# Mutating a minibinder against an Oscillospiraceae nitroreductase

Target nitroreductase: MDVIGAMKARRSVRSYLPRKVEQEKLNAVLEAVRLTPSRHNDQNIRVIVVRDSALKQQIRQQAETQPMVEEADVLLVFCATDRTDFVMPCGQYGYVVDMSLATGFALLEAAEQGLDTCIICAFREDAVKDLLHVPASARVVSMVALGYGADNSPRKKKRIWKKSSAMTGFKGGNKNGSFR

Starting minibinder: MSELERLALELLAEPDSTAVVGPDPEGWLTIFVVSASGRIVEVLLLPDPDDAPWLEMARRLAEERR

In silico complex, binder last:
Amino acid sequence: MDVIGAMKARRSVRSYLPRKVEQEKLNAVLEAVRLTPSRHNDQNIRVIVVRDSALKQQIRQQAETQPMVEEADVLLVFCATDRTDFVMPCGQYGYVVDMSLATGFALLEAAEQGLDTCIICAFREDAVKDLLHVPASARVVSMVALGYGADNSPRKKKRIWKKSSAMTGFKGGNKNGSFR
Amino acid sequence: MSELERLALELLAEPDSTAVVGPDPEGWLTIFVVSASGRIVEVLLLPDPDDAPWLEMARRLAEERR
């Protein structure tokens, strides 16, 4: 499929079948991470690939996350290994931007491979680092549940490009729907 | 691809494995894989002090599986 096709196909899937992710598909997702742009970070990404069921269950419980963390066959944990104190001229942490791009590329390649995903940004970083023994100098920026979805629910609607003649009641803030 | 890298990729496909991977300019680098039985495959040929924290992660994960 083309790039826009992958973007349209990708949705946040929160219920998973116990089906194993094939190594070829996992390798394709990891290759997409490798190809992520990183102008000022010389490949300071580490991805922890967790298939261990007991670890995923502990992460769900102790990092206070969602059930899909333990239900999906694979949990991808995106770590930044250094330069986590670098602030760009715009005032943002550079590693957060770099890791968010890597996470996004993984989501799109997973869709191309016919896999389902959910990005997880709400978690206790200290609990994830303790359970996985992540080096103290590294940061866990995001996680991705990766597997085969059990739910055929339609994708949440996106706000469309329209003329603004109907902007009554607009409050500002989050326009991309919910992630509950 | 070295024999260690191929073996590490094969172990990555196994249920209940845990691995750490990272990109490099010439390809994909698997740093380690810990199998369901606690076996470790370390791909780094000449570990140095900068690698030690990730190899310690492997050791601790493997101990927990035994």

Every structure and every effect on binding described here was computed, not measured.

## Round 1: W28G

With W28G, the target was predicted to be held about as tightly as before. In the binder's second strand, W28 had rested against target L30 and R34. Glycine only grazed R34, but binder L9 reached L30 while G27 and L29 engaged R34, perhaps compensating. The starting design remained the baseline.

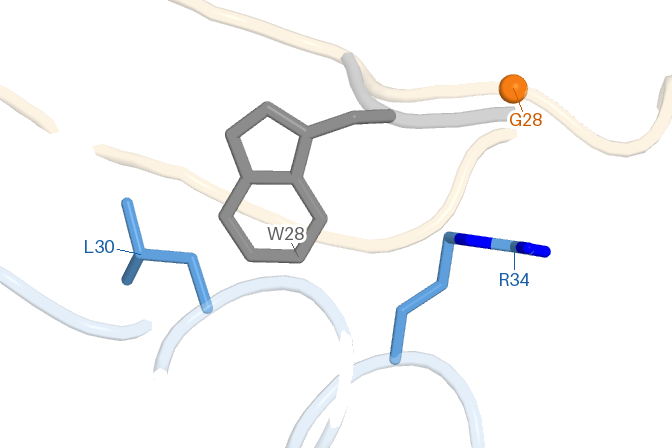
W28G beside target L30 and R34, with the old side chain gray, the new residue orange and target residues blue. Here and below, any dashes link polar atoms that lie close in one sampled model; some don't hold up in repeat predictions, and the text doesn't count them.

## Round 2: L7R, T18V, P53E

Given L7R, T18V and P53E, predicted binding stayed roughly level, and none was kept. Binder position 7 had no lasting target contact, and position 18 remained marginal. In the second helix, E53 preserved the contact with target P135 and hydrogen-bonded to S137, without evident net benefit.

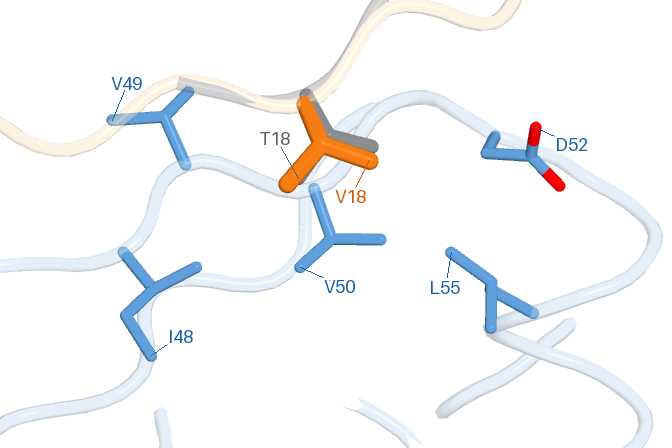
T18V near target I48, V49, V50, D52 and L55.

## Round 3: A13E, V21M, I31Y, L61Y

Grafting A13E, V21M, I31Y and L61Y onto the baseline greatly loosened its modelled grip, so they were discarded. The original residues had touched target Q23, L30/V47, R46 and H133, respectively. Each replacement was larger, suggesting crowding, but the variant could not be placed reliably.

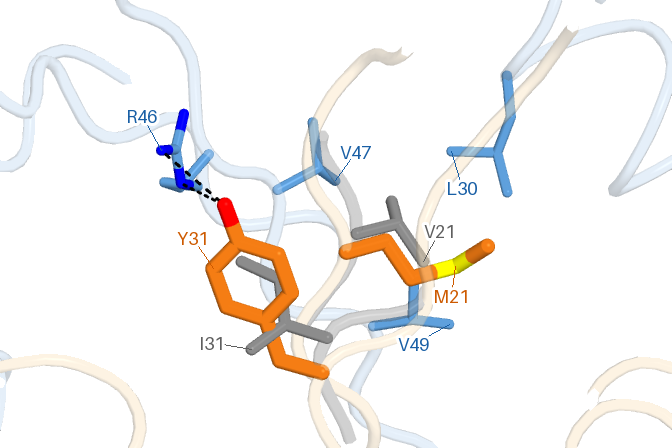
V21M and I31Y with target L30, R46, V47 and V49.

## Round 4: S17W, P53V, W54M, M57Q

S17W, P53V, W54M and M57Q sharply reduced predicted binding, left the binder's position uncertain and were rejected. Binder W54 had nestled among target R46, C79, T81, V134, P135 and A138, with M57 against I48, L132 and H133. Disrupting this largely nonpolar packing plausibly contributed.

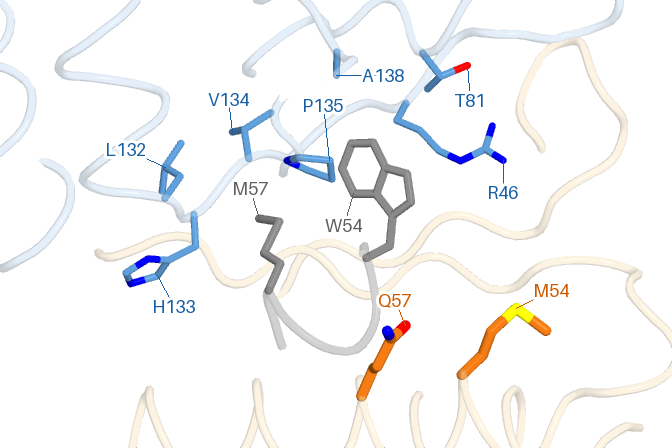
W54M and M57Q, overlaid on the earlier pose, near target R46, T81, L132 to P135, and A138.

## Round 5: D16M, W28M, E64Y

With D16M, W28M and E64Y, the target was expected to be held far more weakly, and the baseline stood. Binder D16 had hydrogen-bonded to target S53, and E64 to H133. Replacing these carboxylates along with the W28 ring may have removed too much support, though no dependable complex emerged to show it.

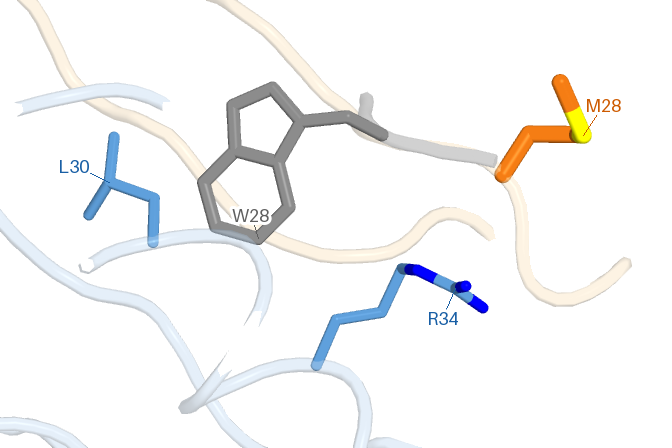
W28M, overlaid on the earlier pose, beside target L30 and R34.

## Round 6: T18V, G22K, R60L

Given T18V, G22K and R60L, predicted binding rose greatly, making this the new baseline. In the binder's first strand, K22 lay against target R46, which glycine had hardly reached. V18 stayed marginal, and L60 touched target H133 as arginine had. Elsewhere, binder R65 gained packing against target D52, while W54 lost its packing against T81. This round alone could not apportion the credit.

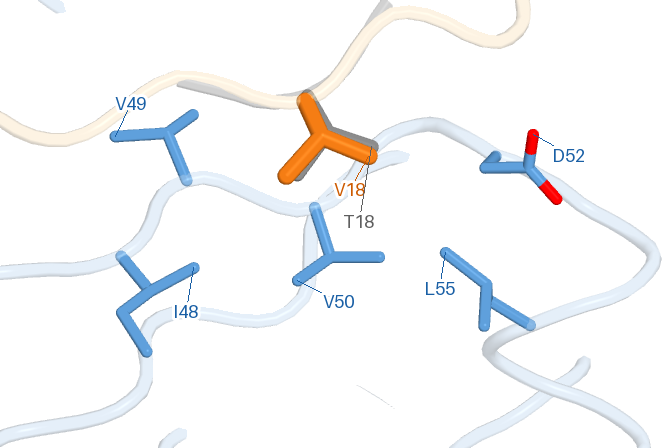
T18V alongside target I48, V49, V50, D52 and L55.

## Round 7: L12M

Adding L12M improved the modelled grip, and it was carried forward. In the binder's first helix, methionine retained leucine's contacts with target Q23 and L26 and the backbone hydrogen bond to R51, but lost V49. These contacts did not explain the gain.

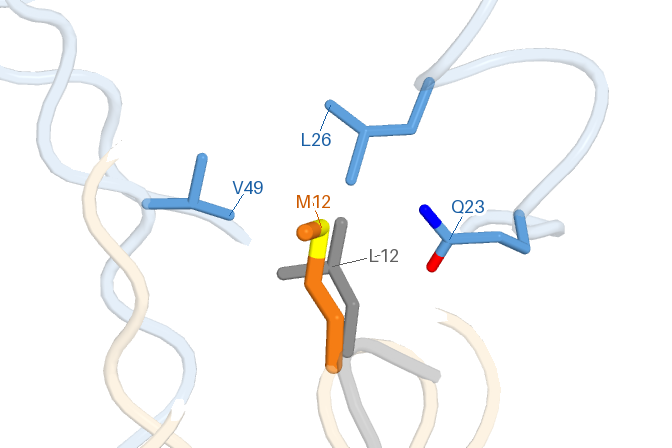
L12M with target Q23, L26 and V49.

## Round 8: K22G

The reversion K22G reduced predicted binding, so lysine stayed. Glycine gave up the packing against target R46, and hydrogen bonds from binder P25 to target R34 and from W54 to T81 disappeared. This isolated a contribution from K22: its long hydrocarbon stem probably offered enough packing to outweigh repulsion between the positive charges.

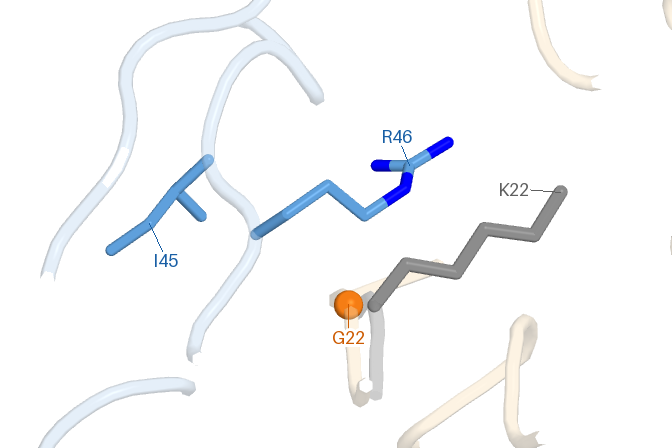
K22G beside target I45 and R46.

## Round 9: K22F, W54I, M57F, E64T

With K22F, W54I, M57F and E64T, the predicted hold became far weaker, and the set was dropped. Binder W54 had combined broad packing with a hydrogen bond to target T81, which isoleucine's smaller, nonpolar side chain could not supply. Without a trustworthy complex, that remained just one possible cause.

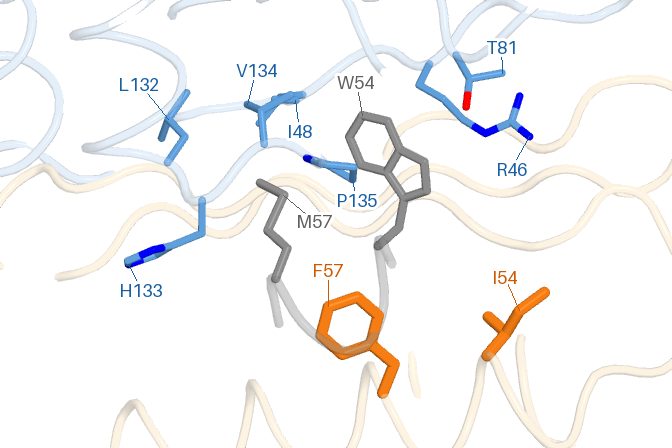
W54I and M57F, overlaid on the earlier pose, near target R46, I48, T81 and L132 to P135.

## Round 10: S17Q

Given S17Q alone, computed binding dropped steeply, and serine was retained. Both residues made the same backbone hydrogen bonds from this binder loop to target R51 and D52, so the contacts left the loss unexplained. The loop may need a small residue, consistent with S17W in round 4.

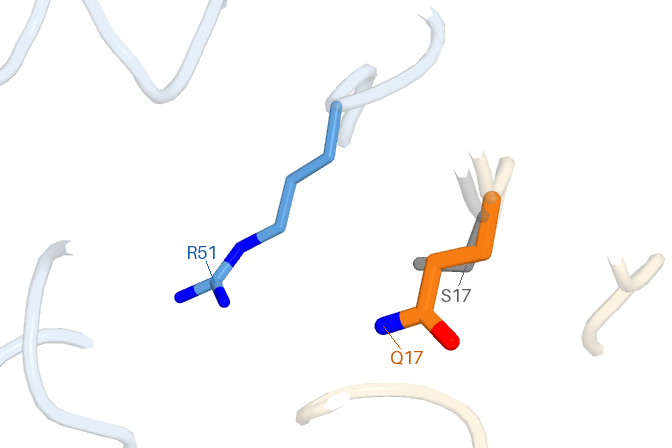
S17Q next to target R51.

## Round 11: W28Q

Introducing W28Q loosened the modelled grip, so it was not adopted. In this baseline, binder W28 lay against target L30, V33, R34 and V47 and hydrogen-bonded to the L30 backbone. Glutamine sustained none of this, and binder V20 and V21 lost their packing against target I48 and V47. The ring's footprint was broader than in round 1, perhaps explaining why its removal now mattered.

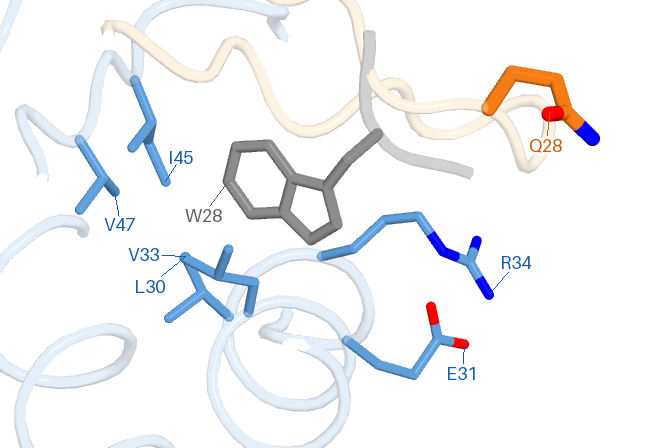
W28Q with target L30, E31, V33, R34, I45 and V47.

## Round 12: A13I, V20A, D50T, D51A

A13I, V20A, D50T and D51A cut predicted binding severely and were set aside. Binder A13 had sat against target Q23, and V20 against I48. Crowding at the former or lost packing at the latter might have outweighed any relief of repulsion between binder D50 and target D82. The model was too uncertain to tell.

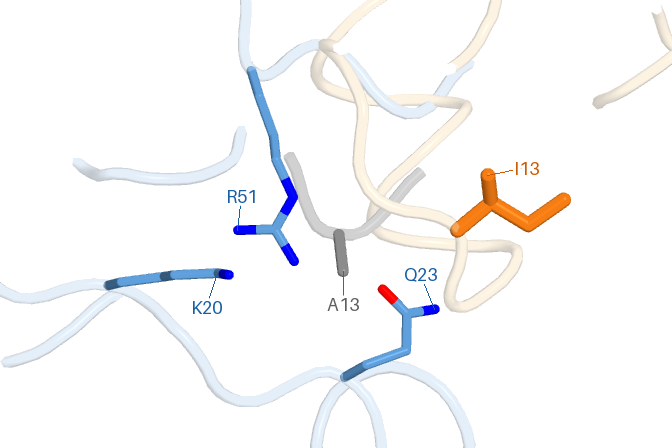
A13I, overlaid on the earlier pose, near target K20, Q23 and R51.

## Round 13: D24S, S35T, L46P, L60R

With D24S, S35T, L46P and L60R, the target was predicted to be held more tightly, and all entered the baseline. Binder S24 made a backbone hydrogen bond to target R34, which aspartate had only brushed. The restored R60 still touched target H133. Binder T35 and P46 had no persistent target contacts, so any contribution was presumably indirect, such as proline stiffening its loop. No mutation was tested alone.

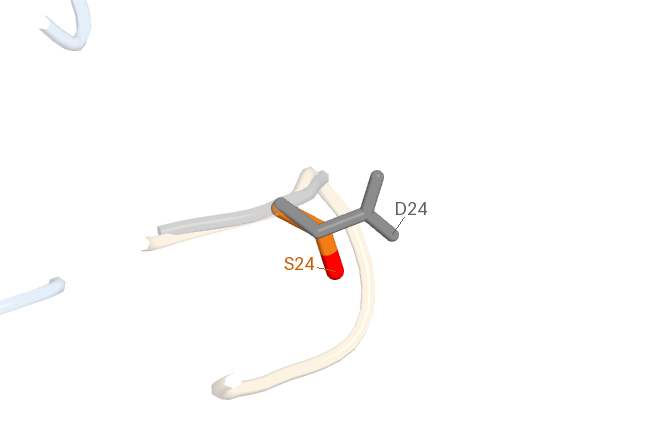
D24S, with no target residue close enough to be drawn.

## Round 14: K22G, W28G, P53E, E64A

Given K22G, W28G, P53E and E64A, predicted binding fell sharply, leaving the baseline in place. Truncating binder K22, W28 and E64 stripped packing from target R46, the helix around L30, and H133, respectively. Binder V20 and V21 also lost packing. The new hydrogen bond from E53 to target S137 apparently could not compensate.

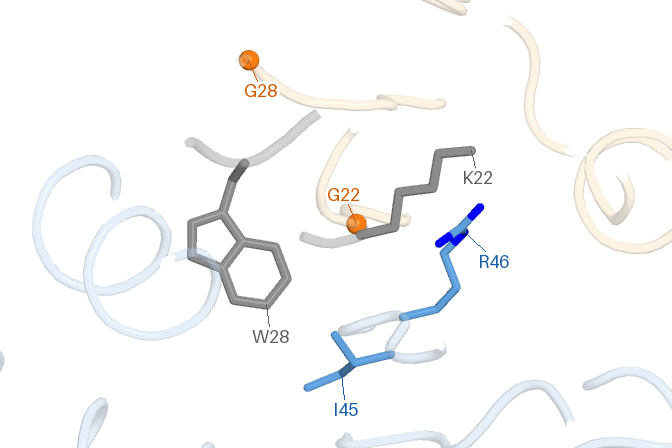
W28G and K22G with target I45 and R46, the old binder overlaid on the new pose.

## Round 15: A19V, V21T, E26G, R60E

Grafting on A19V, V21T, E26G and R60E greatly weakened the modelled grip, and none was retained. Backbone pairing with target V47 and V49 survived, and binder E60 gained a hydrogen bond to H133. Position 26 lost only a glancing contact. However, T21 traded valine's packing against target L30 and V47 for a hydrogen bond to the V47 backbone, possibly a poor exchange on a nonpolar surface.

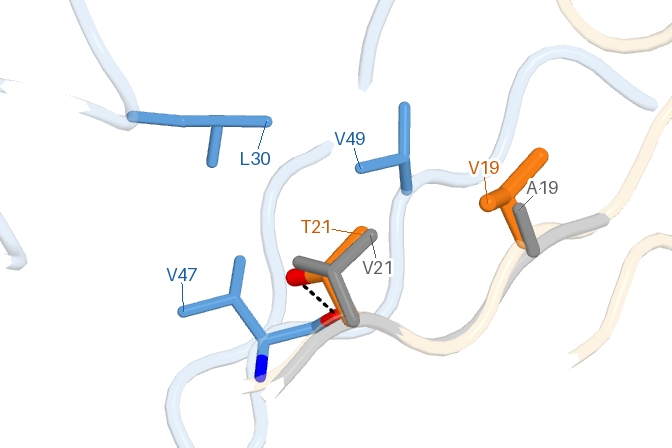
V21T and A19V beside target L30, V47 and V49.

## Round 16: P25L, W28G, A52P, E64A

P25L, W28G, A52P and E64A strongly reduced predicted binding and were rejected. Binder L25 reached target L35 and D42 instead of bonding to R34, while position 52 remained out of contact. As in round 14, the W28 and E64 interactions vanished along with packing by V20 and V21, suggesting a shared cause.

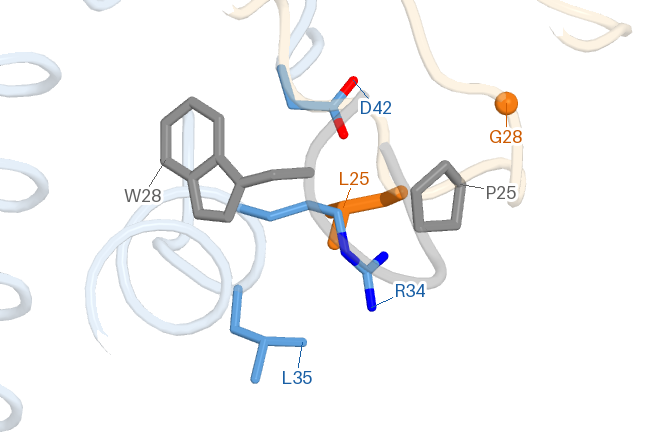
W28G and P25L with target R34, L35 and D42, the old binder overlaid on the new pose.

## The resulting design

The best design came from round 13 and was predicted to bind far better than the start. It carried L12M, T18V, G22K, D24S, S35T and L46P.

Final sequence: MSELERLALELMAEPDSVAVVKPSPEGWLTIFVVTASGRIVEVLLPPDPDDAPWLEMARRLAEERR

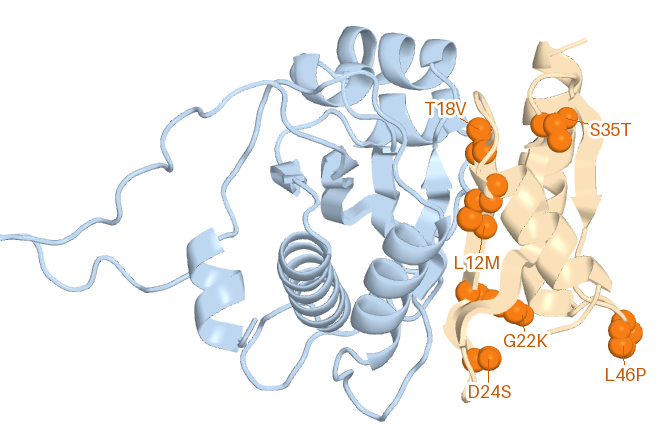
The final complex, with the target pale blue, the binder pale orange and side chains differing from the start as orange spheres.

## What this target wants from a binder

The predictions favored a binder backbone paired with target V47, V49, R51 and D52 through binder positions 21, 19 and 17, with nonpolar V20 and V21 covering target I48, L30 and V47.

Single mutations gave the clearest preferences: methionine over leucine at binder position 12, serine over glutamine at 17, lysine over glycine at 22 despite the neighboring target R46, and tryptophan over glutamine at 28. Combined mutations more tentatively supported an aromatic W54 near target V134 and P135, a flexible, nonpolar M57 against L132, and hydrogen-bonding D16 and E64 facing target S53 and H133.

The predictions argued against enlarging binder position 17 and, less certainly, against making position 21 polar or replacing W54. They also disfavored trimming several interface side chains together, even when a new hydrogen bond appeared.